The target was the recombination protein RecR from Levilactobacillus brevis: MQYPEPIAQLIDGYMKLPGIGQKSATRLAFFTIDMAEDDVTAFSKALIAAKRDLHFCSICGNITEGDPCSICADKTRDQTHVLVVEQPKDIMVMEKMKEYHGLYHVLHGVMSPIEGKGPEDLNIASLINRLQQNPNIKEVIIATNATPEGEATAMYLSRLIKPAGIKVTRLAHGLSVGSDIEYADEMTLFKAVEGRTEM

The starting design was a 65-residue minibinder: MRLSAEDYLEMIEEFRELLERRLARVRDPRERAEEIKAYGPFFAWFEEELIKAAEEERRERGRRQ

A model of the two together, with the target as the first chain:
């Protein structure tokens, strides 16, 4: 069965999203057609604004509208600790527990043969420059996921940073293999921060 | 802040030891098999890349001297 072009384009658009196959995309497309026009307009504007108005913080690589991001701009936060994450979304998970009050740095990935990413493809050079220009930073907490890629990246960073006299710690892992910070509950994540180990 | 050739070579052993410790803590045979699947191919790639990086650092050090 061929759909009218606007419906076919909606289905194709939804299928670009991870985990959305033909059947689910078709349901979403027909649901969208039945939505109030004002809701559709707001959704369309949000999609465009997200692509147009967001960029990476020049200091830490967080996703943000301003520069620097609100976390880097917040001088009431602990300026002596930097917690290193793989993706900007990991910051949101860490912020939900409301127990970490330091700064962040986003690598935008990990060393990965499948993705073709070596250390030079990650946001590491900016971290090194940041550490060199900000001697108040006393500890770097490496919170990459408990995967082979995340552990190798942590090891690389530790060897790179430790000789500068900066304490390097690794987030404690009570999680199973392949677990991401994004899927950890708040209590598990809190325990991982408290139980971090010096590398 | 840069890694020496010795740093790269030592990371290979450090990663092997990390894998051994993780496997020693896994009691469930299915979980252990999944860990081996995850680490094995990656470790082979990682070792090769670290050896290449060590060789490149030695060439750069020779050039600076």
């Amino acid at each position: 069965m061929q759909y009218p072009e606007p419906i076919a384009q909606l289905i194709d658009g939804y299928m670009k999203l991870p985990g959305i196959g033909q059947k689910s995309a078709t349901r979403l497309a027909f649901f969208t057609i039945d939505m109030a026009e004002d809701d559709v307009t707001a959704f369309s504007k949000a999609l465009i604004a997200a692509k147009r108005d967001l960029h990476f913080c020049s200091i830490c690589g967080n996703i943000t509208e301003g520069d620097p991001c609100s976390i880097c701009a917040d001088k009431t936060r602990d300026q002596t600790h930097v917690l290193v994450v793989e993706q900007p979304k990991d910051i949101m998970v860490m912020e939900k527990m409301k127990e970490y009050h330091g700064l962040y740095h986003v690598l935008h990935g990990v060393m990965s043969p499948i993705e073709g990413k070596g250390p030079e493809d990650l946001n590491i050079a900016s971290l090194i420059n940041r550490l060199q220009q900000n001697p108040n930073i006393k500890e770097v907490i490496i919170a990459t996921n408990a995967t082979p890629e995340g552990e190798a990246t942590a090891m690389y960073l530790s060897r790179l940073i430790k000789p500068a006299g900066i304490k390097v710690t690794r987030l404690a892992h009570g999680l199973s293999v392949g677990s991401d910070i994004e899927y950890a509950d708040e209590m598990t994540l809190f325990k991982a921060v408290e139980g971090r180990t010096e590398m | 802040m840069r890694l020496s050739a010795e740093d790269y070579l030592e990371m290979i052993e450090e990663f092997r030891e990390l894998l051994e410790r993780r496997l020693a803590r896994v009691r469930d045979p299915r979980e252990r098999a999944e860990e081996i699947k995850a680490y094995g191919p990656f470790f082979a790639w990682f070792e090769e890349e670290l050896i290449k990086a060590a060789e490149e650092e030695r060439r750069e050090r020779g050039r600076r001297q």

The site centred on a helical stretch of RecR, where Pro148, Ala152, Met155 and Tyr156 offered a largely nonpolar surface. The binder's first helix covered it with Met11, Phe15 and Leu18, while Asp7, Glu10 and Glu14 formed salt bridges with target Arg159. From the second helix, Tyr39, Phe42, Trp45 and Phe46 extended the interface toward target Met111 and Pro113. All structures and binding effects described here, however plausible, were computed rather than measured.

The first trial changed binder Phe42 to Gly, which was predicted to strengthen binding. The ring had rested against target Pro113, Pro148, Glu149 and Ala152, whereas glycine held no steady contact. However, binder Trp45 gained target Pro119 and Tyr156, and binder Arg22 reached target Val177. The bulky ring may have kept its neighbours from settling. Gly42 was carried forward.

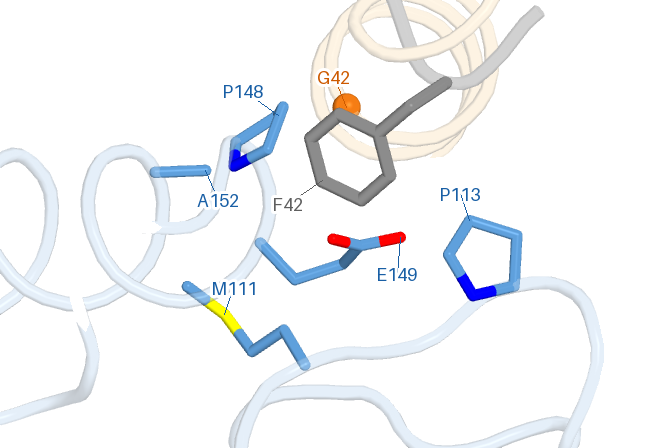
Binder Phe42 to Gly, with the old side chain gray, the new residue orange, and target Met111, Pro113, Pro148, Glu149 and Ala152 blue. In every panel, a dashed line is a polar contact in that particular model; the text follows the consensus of the predictions, so the two can differ.

The computed outcome of Glu49 to Gly, also in the binder's second helix, was a slight gain in binding. Neither residue engaged RecR consistently, although binder Trp45 picked up target Gly118. Any benefit was probably indirect. This mutation joined Gly42 in the best design so far.

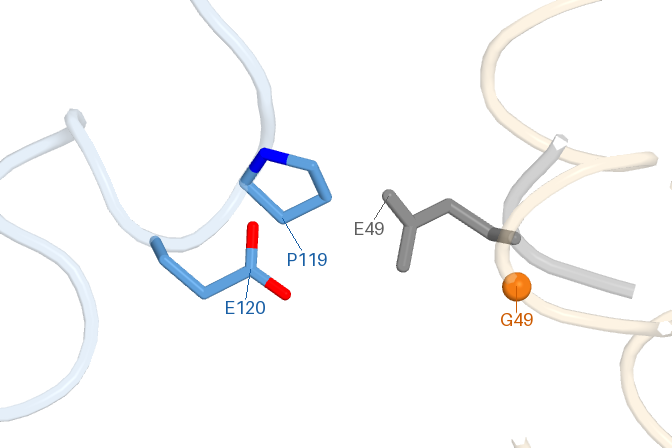
Binder Glu49 to Gly, with target Pro119 and Glu120.

For binder Arg22 to Glu, predicted binding was far lower. Arginine had reached from the first helix to target Val177, and with glutamate the binder could not be placed reliably. A shorter side chain of opposite charge may have suited this edge poorly, though one lost contact hardly explained so large a drop. Arg22 stayed.

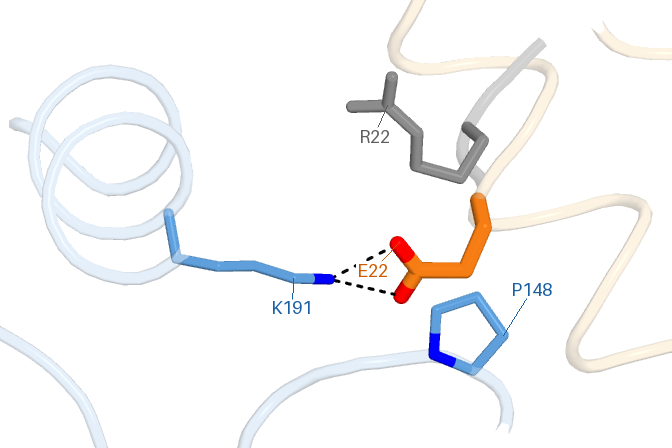
Binder Arg22 to Glu, with the earlier binder overlaid on the new pose and target Pro148 and Lys191 drawn.

Modelling binder Gly42 to Asn together with Leu50 to Tyr suggested much poorer binding. Gly42 had only grazed target Ala152, and Leu50 had had no lasting contact with RecR. The variant yielded no trustworthy arrangement of the complex, so the loss could not be traced to either mutation. Both were dropped.

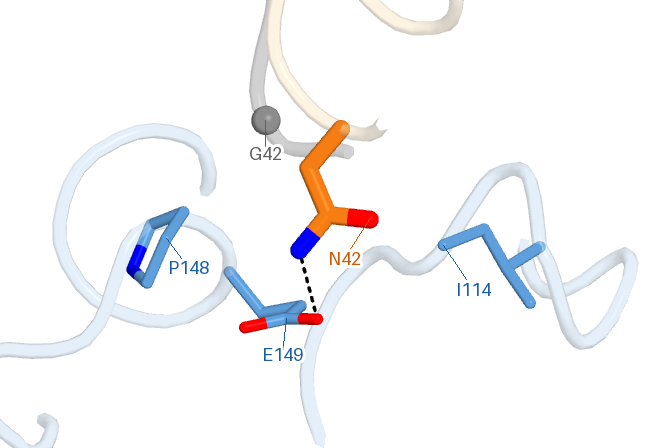
Binder Gly42 to Asn, with the earlier binder overlaid on the new pose and target Ile114, Pro148 and Glu149 drawn.

With binder Trp45 to Glu, expected affinity came out far behind the best design so far. The indole had lain against target loop residues Met111 and Gly118, and without it the binding mode became uncertain. With only glycine at position 42, the second helix may have relied heavily on this nonpolar contact. Trp45 was retained.

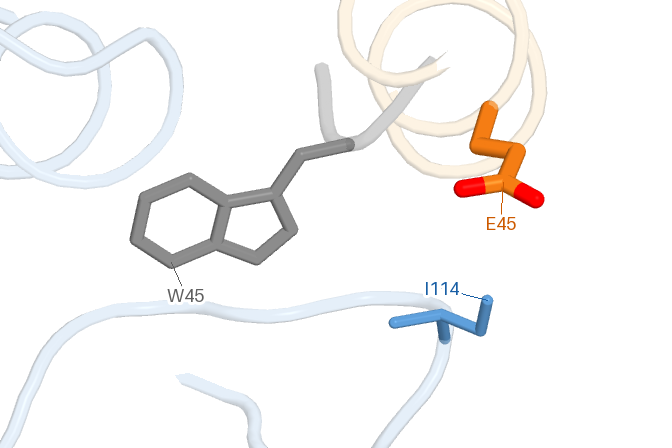
Binder Trp45 to Glu, with the earlier binder overlaid on the new pose and target Ile114 drawn.

When Lys52 to His was applied in the binder's second helix, binding was predicted to remain about the same. Neither side chain had a steady partner on RecR, consistent with a position outside the interface. Binder Pro41 gained target Ile114 while binder Trp45 lost target Gly118. The mutation was not kept.

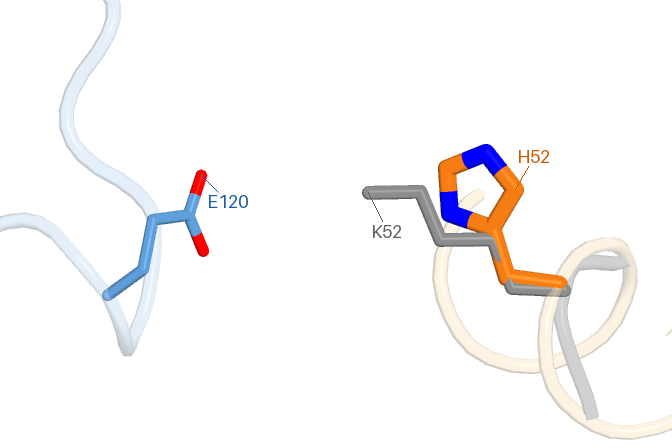
Binder Lys52 to His, with target Glu120.

The modelled outcome of binder Phe15 to Tyr was a loss of binding. Phenylalanine had touched target Pro148, Ala152 and Met155, but tyrosine kept only Met155. Other contacts shifted too, with binder Met11 losing target Tyr156. In this background, the added hydroxyl apparently displaced the ring from its nonpolar seat. The best design so far was unchanged.

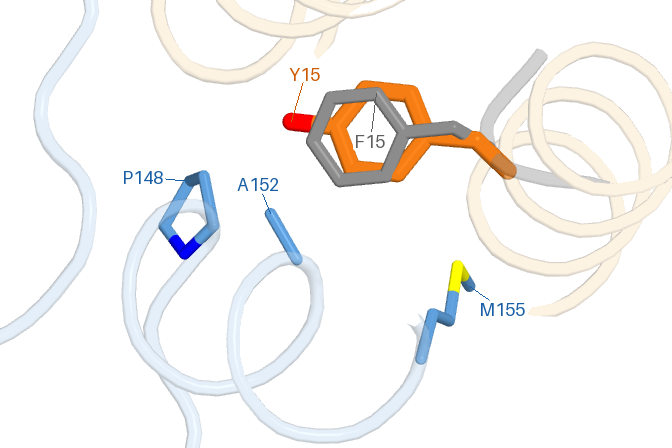
Binder Phe15 to Tyr, with target Pro148, Ala152 and Met155.

For binder Leu18 to Val, computed binding was lower. Both side chains met target Glu151 and Met155, so the contacts alone did not explain the loss. Valine is shorter and less favourable in a helix, and either property could have loosened the fit. Leu18 stayed.

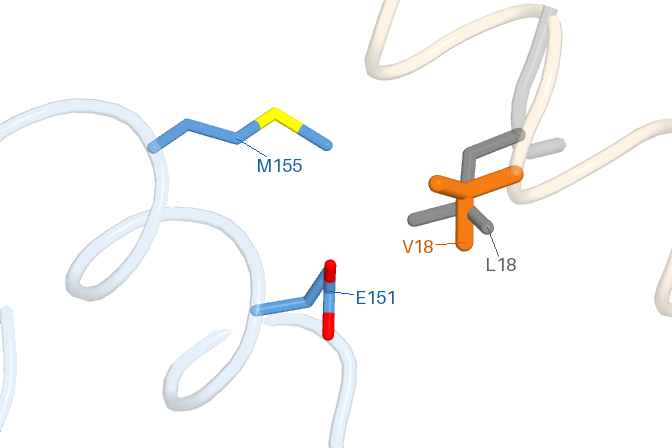
Binder Leu18 to Val, with target Glu151 and Met155.

Modelling binder Phe15 to Tyr together with Gly42 to Met suggested better binding. Methionine reached target Met111, Pro113, Glu149 and Ala152, perhaps because a flexible chain fitted where the original rigid ring had been awkward. Tyr15 now lay against target Pro148, Ala152 and Met155 and hydrogen-bonded to the Pro148 backbone. Comparison with Tyr15 alone indicated that Met42 helped, but did not establish whether tyrosine added anything. Both mutations were carried forward.

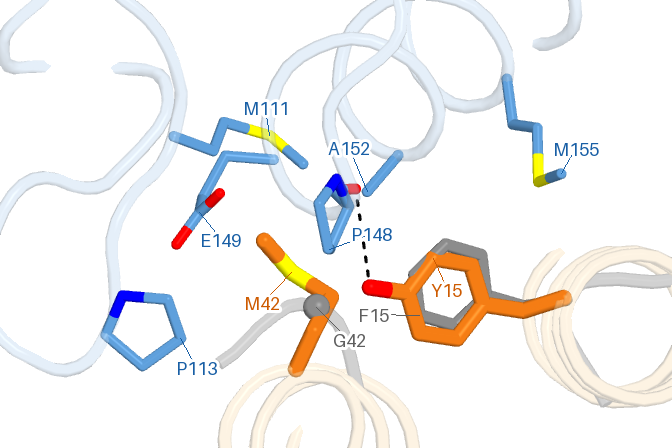
Binder Phe15 to Tyr and Gly42 to Met, with target Met111, Pro113, Pro148, Glu149, Ala152 and Met155.

With binder Tyr39 to Phe and Met42 to Asn, predicted affinity came out about even with the best design so far. Phe39 preserved the contact with target Pro148, suggesting that the hydroxyl was dispensable. Asn42 held target Pro113 and Ala152 but gave up Met111 and Glu149. Asparagine was thus tolerated here, unlike in the variant containing Tyr50. Neither mutation was adopted.

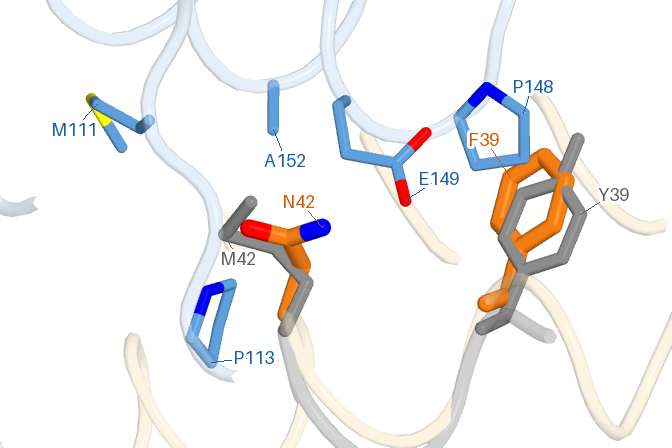
Binder Met42 to Asn and Tyr39 to Phe, with target Met111, Pro113, Pro148, Glu149 and Ala152.

When binder Tyr15 to Leu and Trp45 to Glu were applied, binding was expected to change little. Leu15 lost the hydrogen bond and touched only target Met155. Glu45 kept target Pro113 but lost Met111, Pro119 and Tyr156. Binder Asp7 regained its salt bridge with target Arg159, yet the contacts did not fully explain this tolerance. Met42 may have supplied support that was missing when Glu45 was tried alone. The pair was set aside.

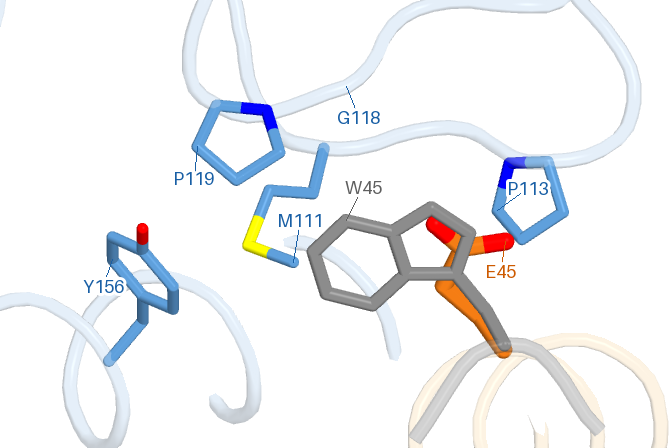
Binder Trp45 to Glu, with target Met111, Pro113, Gly118, Pro119 and Tyr156.

The predicted outcome of binder Tyr39 to Gly was a loss of binding. The ring's contact with target Pro148 disappeared, as did the hydrogen bond from binder Tyr15. Binder Leu19 and Arg22 moved against that proline, apparently without compensating. An aromatic ring here probably both covered the proline and steadied nearby side chains. Tyr39 was retained.

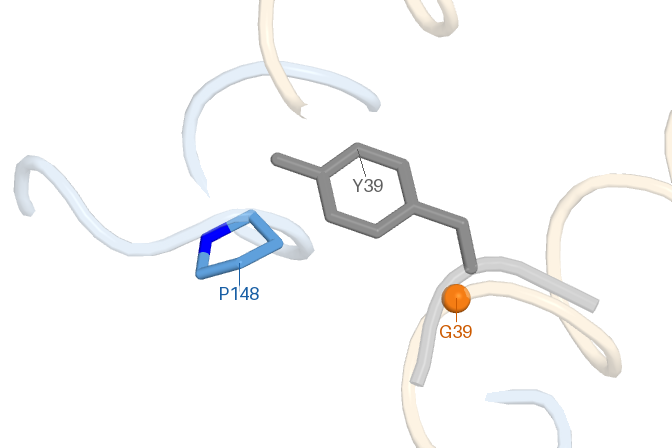
Binder Tyr39 to Gly, with target Pro148.

For binder Ala38 to Phe with Trp45 to Phe, computed binding was steady. Phe38 leaned on target Pro148, which alanine had only brushed. Phe45 kept target Met111, Pro113 and Pro119, exchanging Tyr156 for Gly118, while binder Tyr15 lost its hydrogen bond. Gains and losses may have cancelled, and neither mutation was kept.

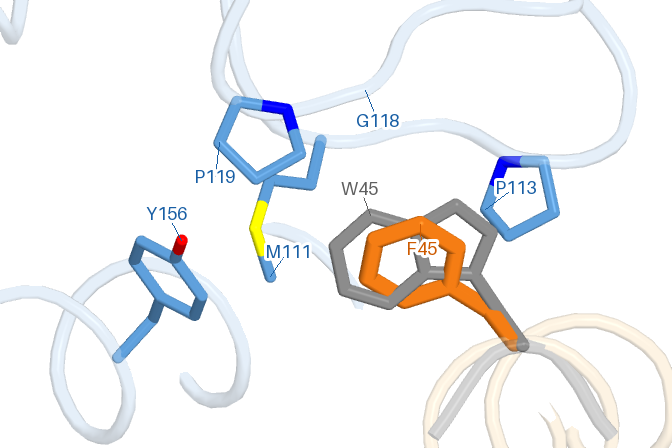
Binder Trp45 to Phe, with target Met111, Pro113, Gly118, Pro119 and Tyr156.

Modelling binder Tyr39 to Phe with Met42 to Gly suggested poorer binding. Phe39 still met target Pro148, but glycine maintained none of methionine's contacts. The earlier variant with Phe39 and Asn42 had held level and differed only at position 42, which pointed to the missing side chain as the cause. The pair was dropped.

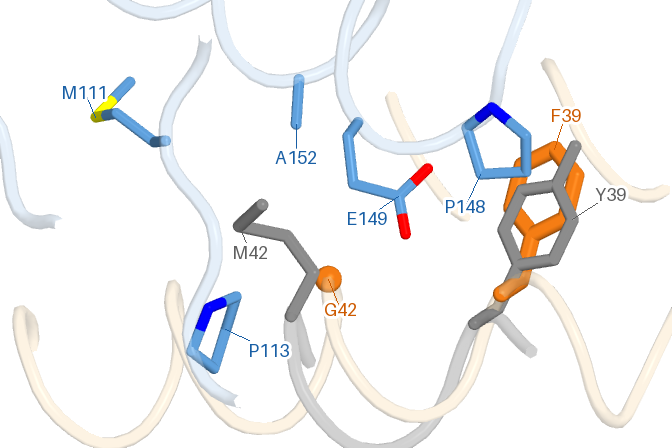
Binder Met42 to Gly and Tyr39 to Phe, with target Met111, Pro113, Pro148, Glu149 and Ala152.

The best design overall carried Phe15 to Tyr, Phe42 to Met and Glu49 to Gly. It had a confidently modelled interface and was predicted to bind far better than the start: MRLSAEDYLEMIEEYRELLERRLARVRDPRERAEEIKAYGPMFAWFEEGLIKAAEEERRERGRRQ

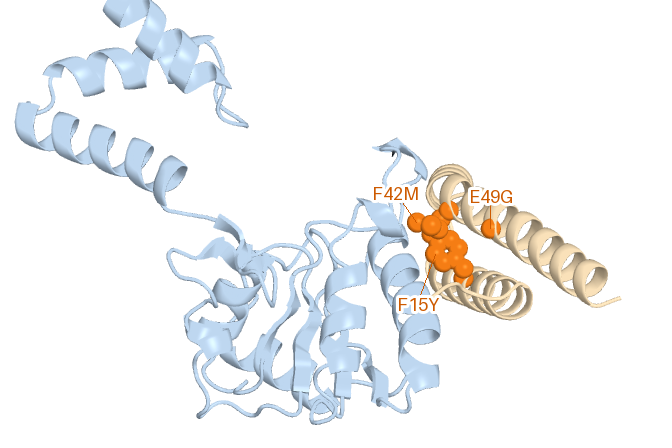
The final complex, with RecR pale blue, the binder pale orange, and side chains that differ from the start as orange spheres.

Against RecR, the predictions favoured nonpolar coverage of target Pro148, Ala152 and Met155. On the binder, that meant leucine over valine at 18, an aromatic ring at 39, and Tyr15 accompanied by Met42. Binder Leu3 and Met11 covered target Tyr156, and binder Glu10 and Glu14 paired with target Arg159, although none of these was varied.

Toward target Met111 and Pro113, the predictions favoured a medium-sized side chain at binder position 42, methionine or possibly asparagine, with tryptophan or possibly phenylalanine at 45. They argued against Glu22, Gly39, bulky Phe42 and the combination of Asn42 with Tyr50. Other choices depended on their neighbours: Tyr15 and Glu45 each lowered predicted binding beside Gly42, yet each was tolerated in a variant carrying Met42.